A tryptophan on a helix near the C-terminus marks this site on a low molecular weight protein-tyrosine-phosphatase from an unclassified Burkholderia. The binder was a helical miniprotein of 93 residues. All structures and binding effects here were predicted by computation, and none was measured.

Target sequence: MNSILVLCEGNVCRSPMAGAILQDKLPQIVVHTAGIRPMIGQPADPVAVGLMAERNLDISLHRAKLLNREKVVAAAVIFVMERWQEQVVLNSFPLARGKVFCLGRDQSSDIPDPYKLGLDAFVKSLSLIDAGVDKWLGPLTHLFKRAQ

Starting binder: SRLGRRLLRIAQRLGADPGDERAVRAYRRAVRRIAQNPFQQALYREAQRVIERYARSLPSRAARKRFLARLLEANAGASYGLEFAVFDMLEGV

Predicted complex (target, then binder):
């Protein structure tokens, strides 16, 4: 258990952005992404690619992947974007119990799906991703530091 | 609740004596049982509330820091949810 797994529904909008941001801020920890109902094999949404490129984060090689038991077992922590996704993951993968958390941490708010809703929707979701990542950095750094 | 009363009793022992190894073992057993319960999120929230309330009742910042630091150590490998919550409480002292 030595990685972070970031989930969204499609694995083309939110989780590729959140995963890239987390990986950039936590370079010593492996960050993976997957989808609950992914568009398997599809690249990240062009808007997400553009927004990440503005931050010098390259997600152009990203391909959507299906969540499976192997990814769940390997992950030390699993992030979801919406509260309903947490329940779906726990129902499908009981082994995830105790390590699934909403990325929108203290607000317990869902990070909305921006798919096909335009740049403003992506920017809003990205702002919430940024806020969530910032609140998780301390606890995550602590967790992986004590594991050494 | 039954869990809440048990955790309060354990917290009081650790607040009075951070070296109480029996209390630490009781704490770890209780927390691990939450992790295996299908209703664990509600139980974690209750546990978090009990710990936070007790920590705020301690008479000094030094006492709060000592208690939360001991509890953070006791949470290692027992429950990520409570470990993260206790980490935040300690950082906020």

Around the tryptophan, Trp136, the target offered a mostly nonpolar surface formed by Val77 and Phe101 on strands and Gly138, Pro139, His142 and Leu143 on the helix. Nearby, a loop carried Arg97, Gly98 and Lys99. Each trial changed the reference, meaning the best binder so far, and was compared with it.

## Trial 1: Ala76 to Leu

Changing Ala76 to Leu, in the loop before binder helix 5, was predicted to destabilize the complex. Alanine had rested against target Arg146, whereas the leucine variant could not be placed reliably. The loop may have lacked room for a larger side chain.

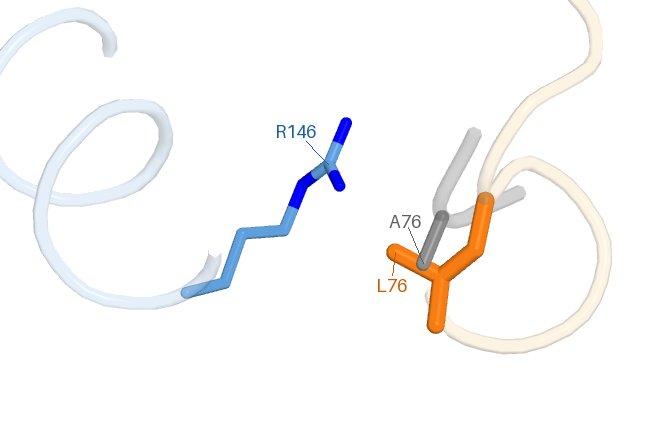
Binder Ala76 to Leu beside target Arg146, with the old side chain in gray, the new one in orange and the target in blue. Dashes in these pictures mark polar contacts in a single prediction; some don't hold up in repeat predictions, and the text doesn't count them.

## Trial 2: Phe84 to Leu

With Phe84 changed to Leu in helix 5, the binder was predicted to bind far more weakly. The ring had nestled among target Phe101, Trp136, Pro139 and Leu143, and no dependable arrangement emerged without it. Leucine is also hydrophobic, but probably could not fill the same space.

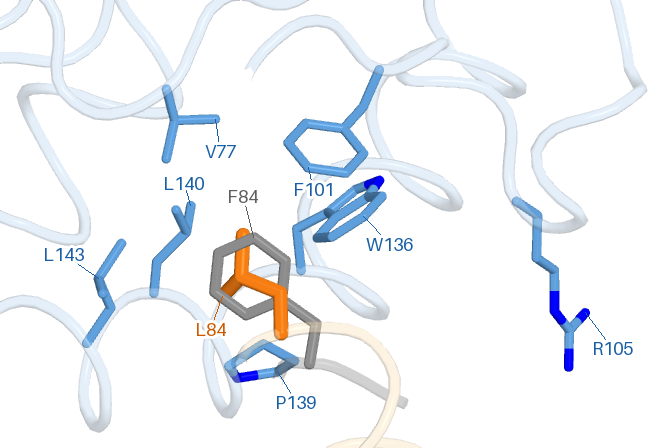
Binder Phe84 to Leu among target Phe101, Trp136, Pro139 and Leu143.

## Trial 3: Phe87 to Thr

One turn along the binder helix, Phe87 to Thr had a strongly negative predicted effect. Phenylalanine had covered target Gly138, Pro139 and His142; with threonine, the binder's position was uncertain. Glycine leaves a helix surface open to a flat ring, and a short polar side chain was likely a poor substitute.

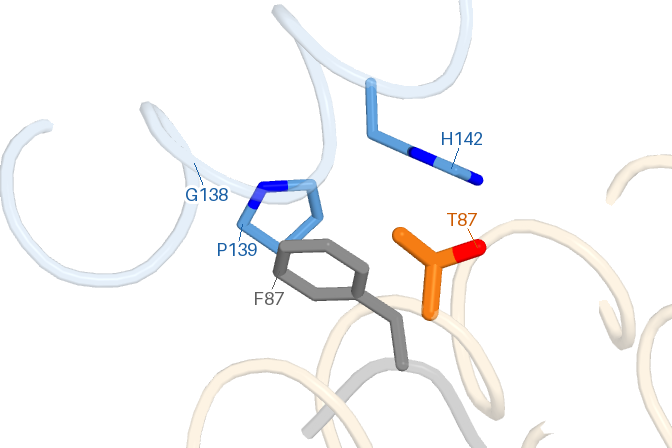
Binder Phe87 to Thr facing target Gly138, Pro139 and His142.

## Trial 4: Phe87 to Leu

A binder carrying Phe87 to Leu was predicted to bind more weakly. Its contacts could not be established, but the penalty was smaller than for threonine. This suggested that nonpolar bulk partly replaced the ring over target Gly138 and Pro139.

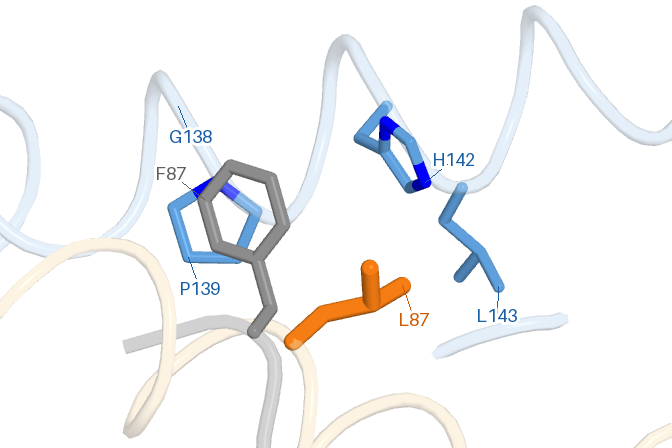
Binder Phe87 to Leu with target Gly138, Pro139, His142 and Leu143.

## Trial 5: Phe84 to Arg

Changing binder Phe84 to Arg was predicted to destabilize the complex severely. No trustworthy bound structure resulted. Burying a charge where the ring had met target Phe101 and Trp136 would presumably be costly.

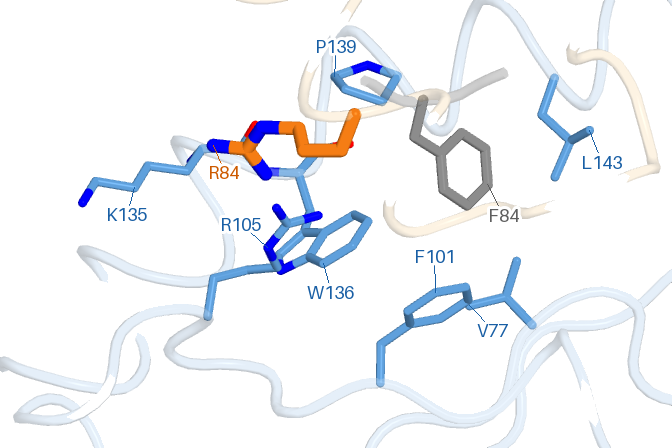
Binder Phe84 to Arg near target Phe101, Arg105, Trp136 and Pro139.

## Trial 6: Gln41 to Arg

Changing Gln41 to Arg in binder helix 3 was predicted to stabilize the complex, and this design became the reference. Glutamine had touched target Glu86 and formed a hydrogen bond with it. Arginine made a salt bridge instead, so charge pairing probably explained the gain.

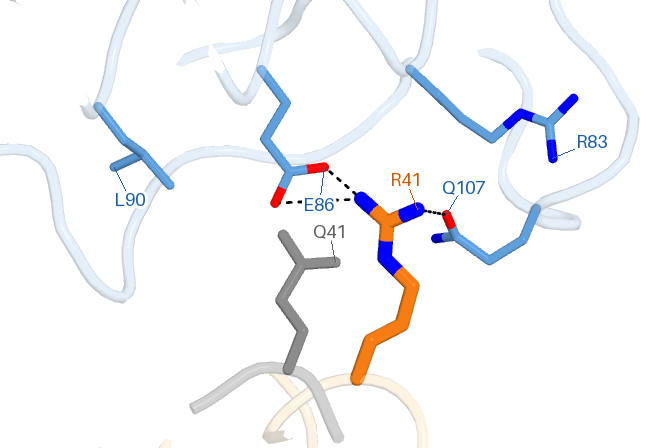
Binder Gln41 to Arg near target Glu86 and Leu90.

## Trial 7: Tyr80 to Ala

For Tyr80 to Ala in binder helix 5, the predicted effect was negative. Tyrosine had lain against target Lys99, Phe101 and Leu143, and its removal left the binding geometry unresolved. A methyl group apparently covered too little of that surface in this design.

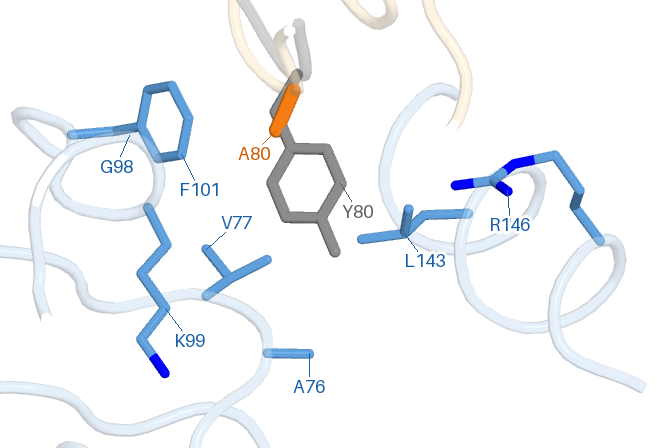
Binder Tyr80 to Ala beside target Lys99, Phe101 and Leu143.

## Trial 8: Positions 40, 80, 83 and 87

With Gln40 to Trp, Tyr80 to Ala, Glu83 to Asn and Phe87 to Tyr together, the binder was predicted to bind more tightly. All four changes entered the reference.

In helix 3, Gln40 had only grazed target Arg97, while Trp40 leaned on both Arg97 and Leu90. In helix 5, Ala80 retained contact with target Lys99 and Phe101 but gave up Leu143. Asn83 touched that leucine, abandoning glutamate's hydrogen bond to target His142 and salt bridge to Arg146. Tyr87 covered the same residues as phenylalanine had.

Elsewhere, binder Tyr44 met target Gly98, and binder Gly81 formed a backbone-to-backbone hydrogen bond with that glycine. Binder Phe84 reached target Val77 but lost a backbone hydrogen bond to Arg105, and binder Ala76 parted from target Arg146.

Ala80, unfavorable alone, may have let this binder settle closer to the target loop, but no single change could be credited.

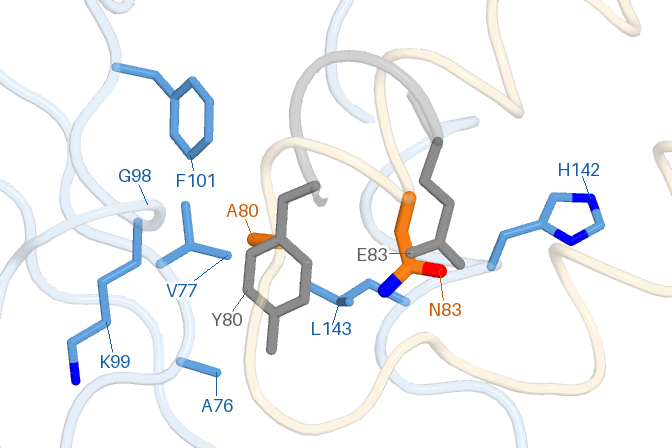
Binder Tyr80 to Ala and Glu83 to Asn with target Lys99, Phe101, His142 and Leu143.

## Trial 9: Asn37 to Asp

The predicted effect of Asn37 to Asp, in a binder loop, was neutral, so the reference kept asparagine. A glancing contact with target Arg97 became a hydrogen bond involving the backbone. The added charge formed no salt bridge, and the new bond brought no evident benefit.

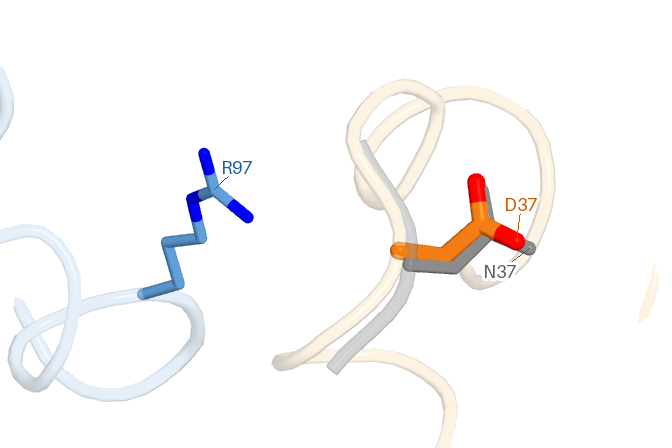
Binder Asn37 to Asp beside target Arg97.

## Trial 10: Ala80 to Gln

After Ala80 was changed to Gln, the binder was predicted to bind more weakly. Glutamine still touched target Phe101 but exchanged Lys99 for Leu143. A longer polar side chain may have fitted poorly into the interface as arranged since trial 8.

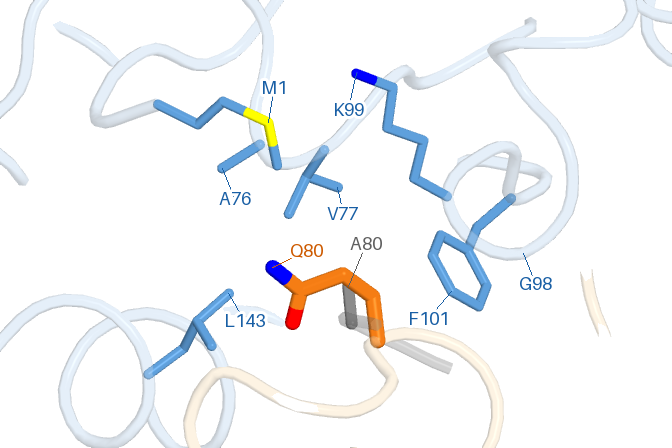
Binder Ala80 to Gln near target Lys99, Phe101 and Leu143.

## Trial 11: Asn83 to Ile

Binder Asn83 to Ile had a negative predicted effect. Both side chains touched target Leu143, so the contacts did not explain the loss. Greater hydrophobicity alone was evidently insufficient here.

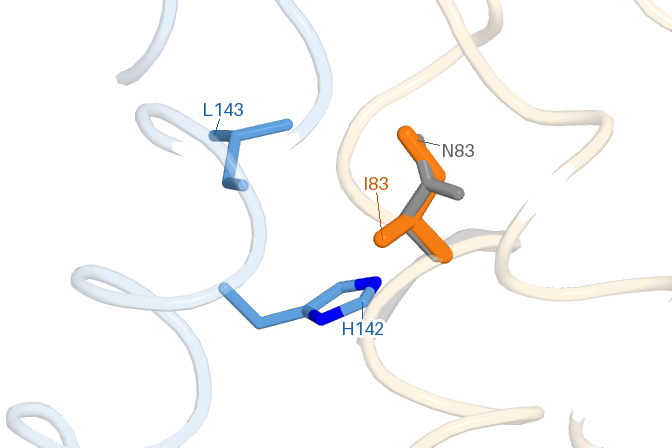
Binder Asn83 to Ile beside target His142 and Leu143.

## Trial 12: Phe84 to Tyr

Changing binder Phe84 to Tyr was predicted to destabilize the complex greatly. Phenylalanine had been surrounded by target Val77, Phe101, Trp136, Pro139 and Leu143, while the variant found no well-defined placement. The added hydroxyl probably lacked room or a polar partner in this pocket.

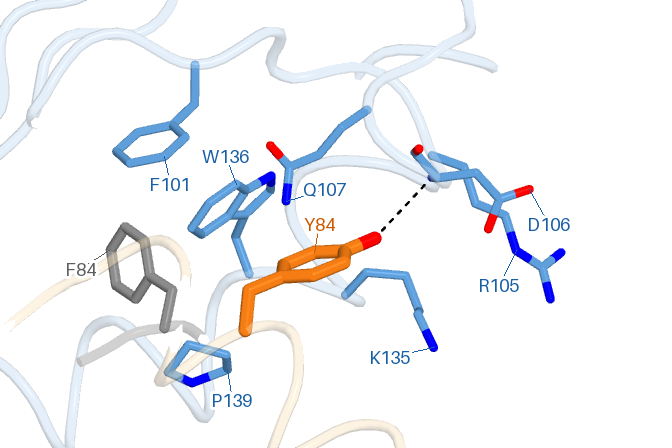
Binder Phe84 to Tyr with target Phe101, Arg105, Trp136 and Pro139.

## Trial 13: Positions 40, 44, 78 and 80

Together, binder Trp40 to Phe, Tyr44 to Glu, Ala78 to Val and Ala80 to Ser had a negative predicted effect. Phe40 kept target Leu90 and Arg97 and added Gly98, but Glu44 made no lasting contact. Loop residue 78 brushed target Leu143 instead of Met1, and Ser80 only skimmed target Gly98 and Phe101.

Binder Gln36 gained a hydrogen bond to target Arg97, while binder Ser79 bonded to the backbone of target Ala76 and touched Leu143. However, binder Gly81 lost its bond to target Gly98, and binder Phe84 lost target Val77. These losses may have outweighed the gains, though the changes could not be judged separately.

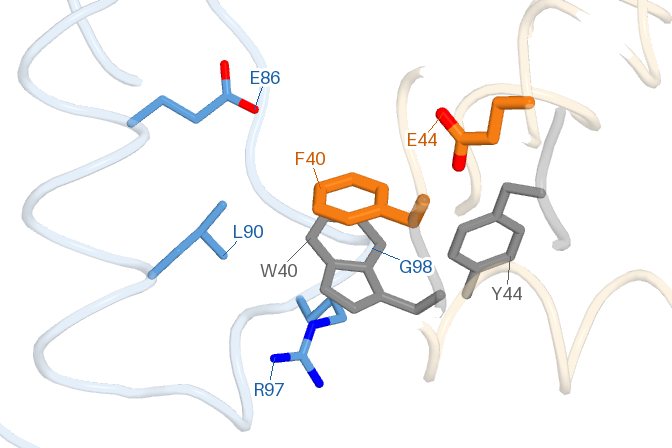
Binder Trp40 to Phe and Tyr44 to Glu near target Leu90, Arg97 and Gly98.

## Trial 14: Positions 35, 72, 80 and 84

A binder combining Ala35 to Gly, Leu72 to Phe, Ala80 to Tyr and Phe84 to Leu was predicted to bind far more weakly. Previously, Ala35 in helix 2 had made a backbone hydrogen bond to target Arg97, and Leu72 in helix 4 had touched target His142. The new complex was too uncertain to interpret. Leu84 was a plausible cause, given trial 2, but the others could have contributed.

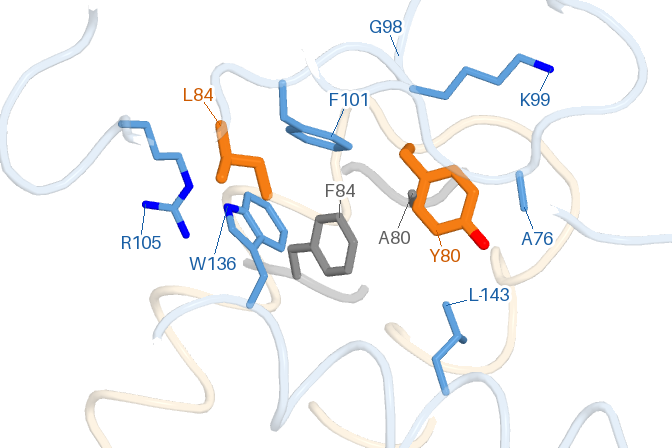
Binder Ala80 to Tyr and Phe84 to Leu among target Lys99, Phe101, Trp136 and Leu143.

## Trial 15: Phe84 to Met

Binder Phe84 to Met was predicted to destabilize the complex. Methionine held on to target Phe101, Trp136 and Pro139 but lost Val77 and Leu143. A new contact between binder Trp40 and target Gly98 did not compensate, nor did a hydrogen bond from binder Asn83 to the backbone of target Pro139. The flexible chain seemed to mimic the ring better than leucine had, though incompletely.

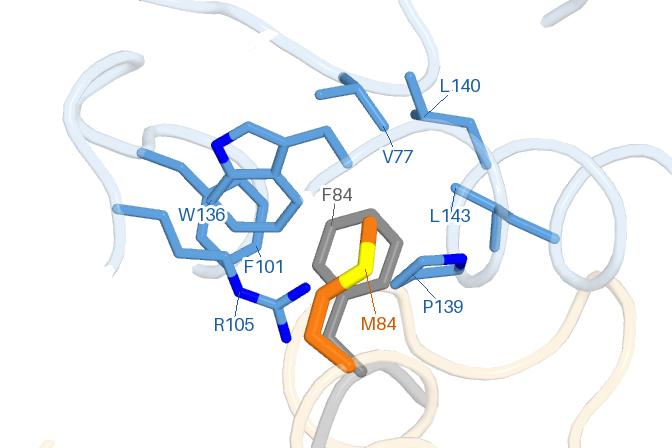
Binder Phe84 to Met among target Val77, Phe101, Trp136, Pro139 and Leu143.

## Trial 16: Positions 41, 44, 78 and 80

For binder Arg41 to Lys, Tyr44 to Ile, Ala78 to Ile and Ala80 to Phe, the combined predicted effect was strongly negative. In the reference, Arg41 had by now formed a hydrogen bond to target Gln87, while Tyr44 and Ala80 lay against the target loop. The variant could not be positioned with confidence. Crowding from two enlarged alanines was one possible cause.

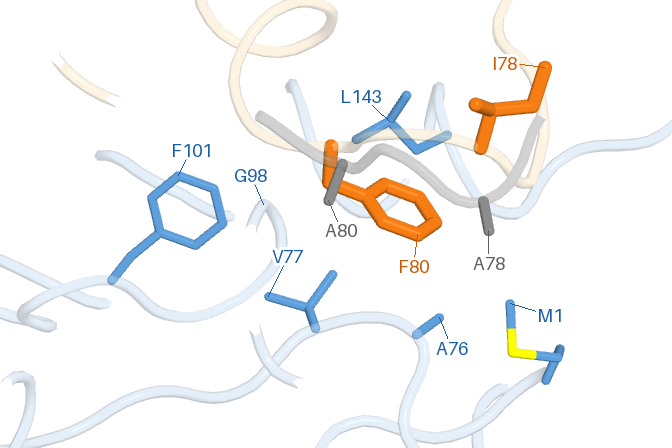
Binder Ala80 to Phe and Ala78 to Ile near target Met1, Gly98, Phe101 and Leu143.

## Trial 17: Asn83 to Phe

With Asn83 changed to Phe, the binder was predicted to bind far more tightly and became the reference. Phenylalanine kept the contact with target Leu143 and added His142. Since isoleucine had been unfavorable, the benefit probably came from the ring's reach and flat shape, which suit a neighboring histidine.

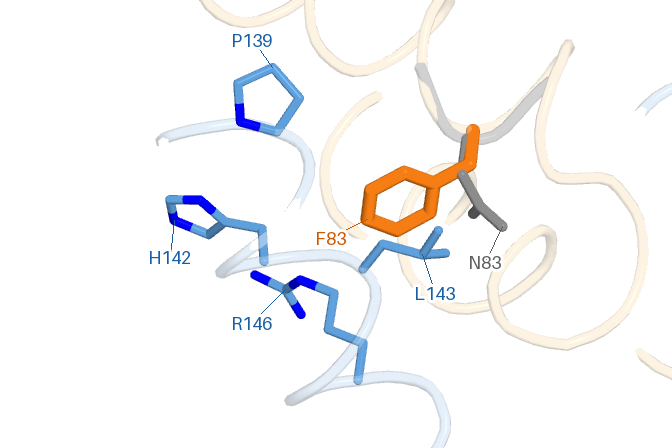
Binder Asn83 to Phe beside target Pro139, His142, Leu143 and Arg146.

## Trial 18: Val50 to Leu

Changing Val50 to Leu in binder helix 3 was predicted to destabilize the complex greatly. Neither residue touched the target consistently, so the contacts offered no explanation. The change may have disturbed the binder's own packing.

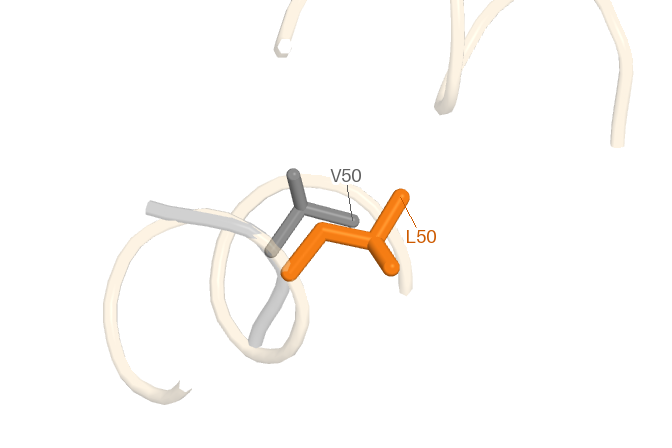
Binder Val50 to Leu, with no target residue close enough to be drawn.

## What the predictions favored

The best design came from trial 17 and was predicted to bind far more tightly than the start. Its net changes were Gln40 to Trp, Gln41 to Arg, Tyr80 to Ala, Glu83 to Phe and Phe87 to Tyr.

Final binder: SRLGRRLLRIAQRLGADPGDERAVRAYRRAVRRIAQNPFWRALYREAQRVIERYARSLPSRAARKRFLARLLEANAGASAGLFFAVYDMLEGV

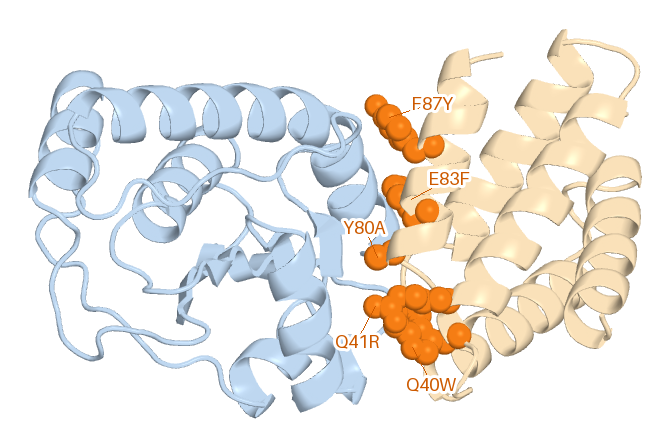
The final complex, with the target in pale blue, the binder in pale orange and side chains that differ from the start as orange spheres.

The predictions favored an aromatic face on binder helix 5. Position 84 called for phenylalanine in the pocket by target Phe101 and Trp136. Position 83 did best with a ring across target His142 and Leu143, and position 87 with phenylalanine or tyrosine over target Gly138 and Pro139.

Beside this core, binder Trp40, Tyr44 and a small Ala80 met the target loop from Arg97 to Lys99, supported by backbone hydrogen bonds from binder Ala35 and Gly81. Alanine's advantage over tyrosine was never shown in isolation. Polar contacts completed the final model, pairing binder Arg41, Glu73 and Asp88 with target Gln87, Arg146 and Arg105, respectively.

The predictions argued against aliphatic, charged or hydroxyl-bearing replacements at binder position 84, and against removing the ring at 87. They also disfavored isoleucine at 83, glutamine at 80, and leucine at either 76 or 50.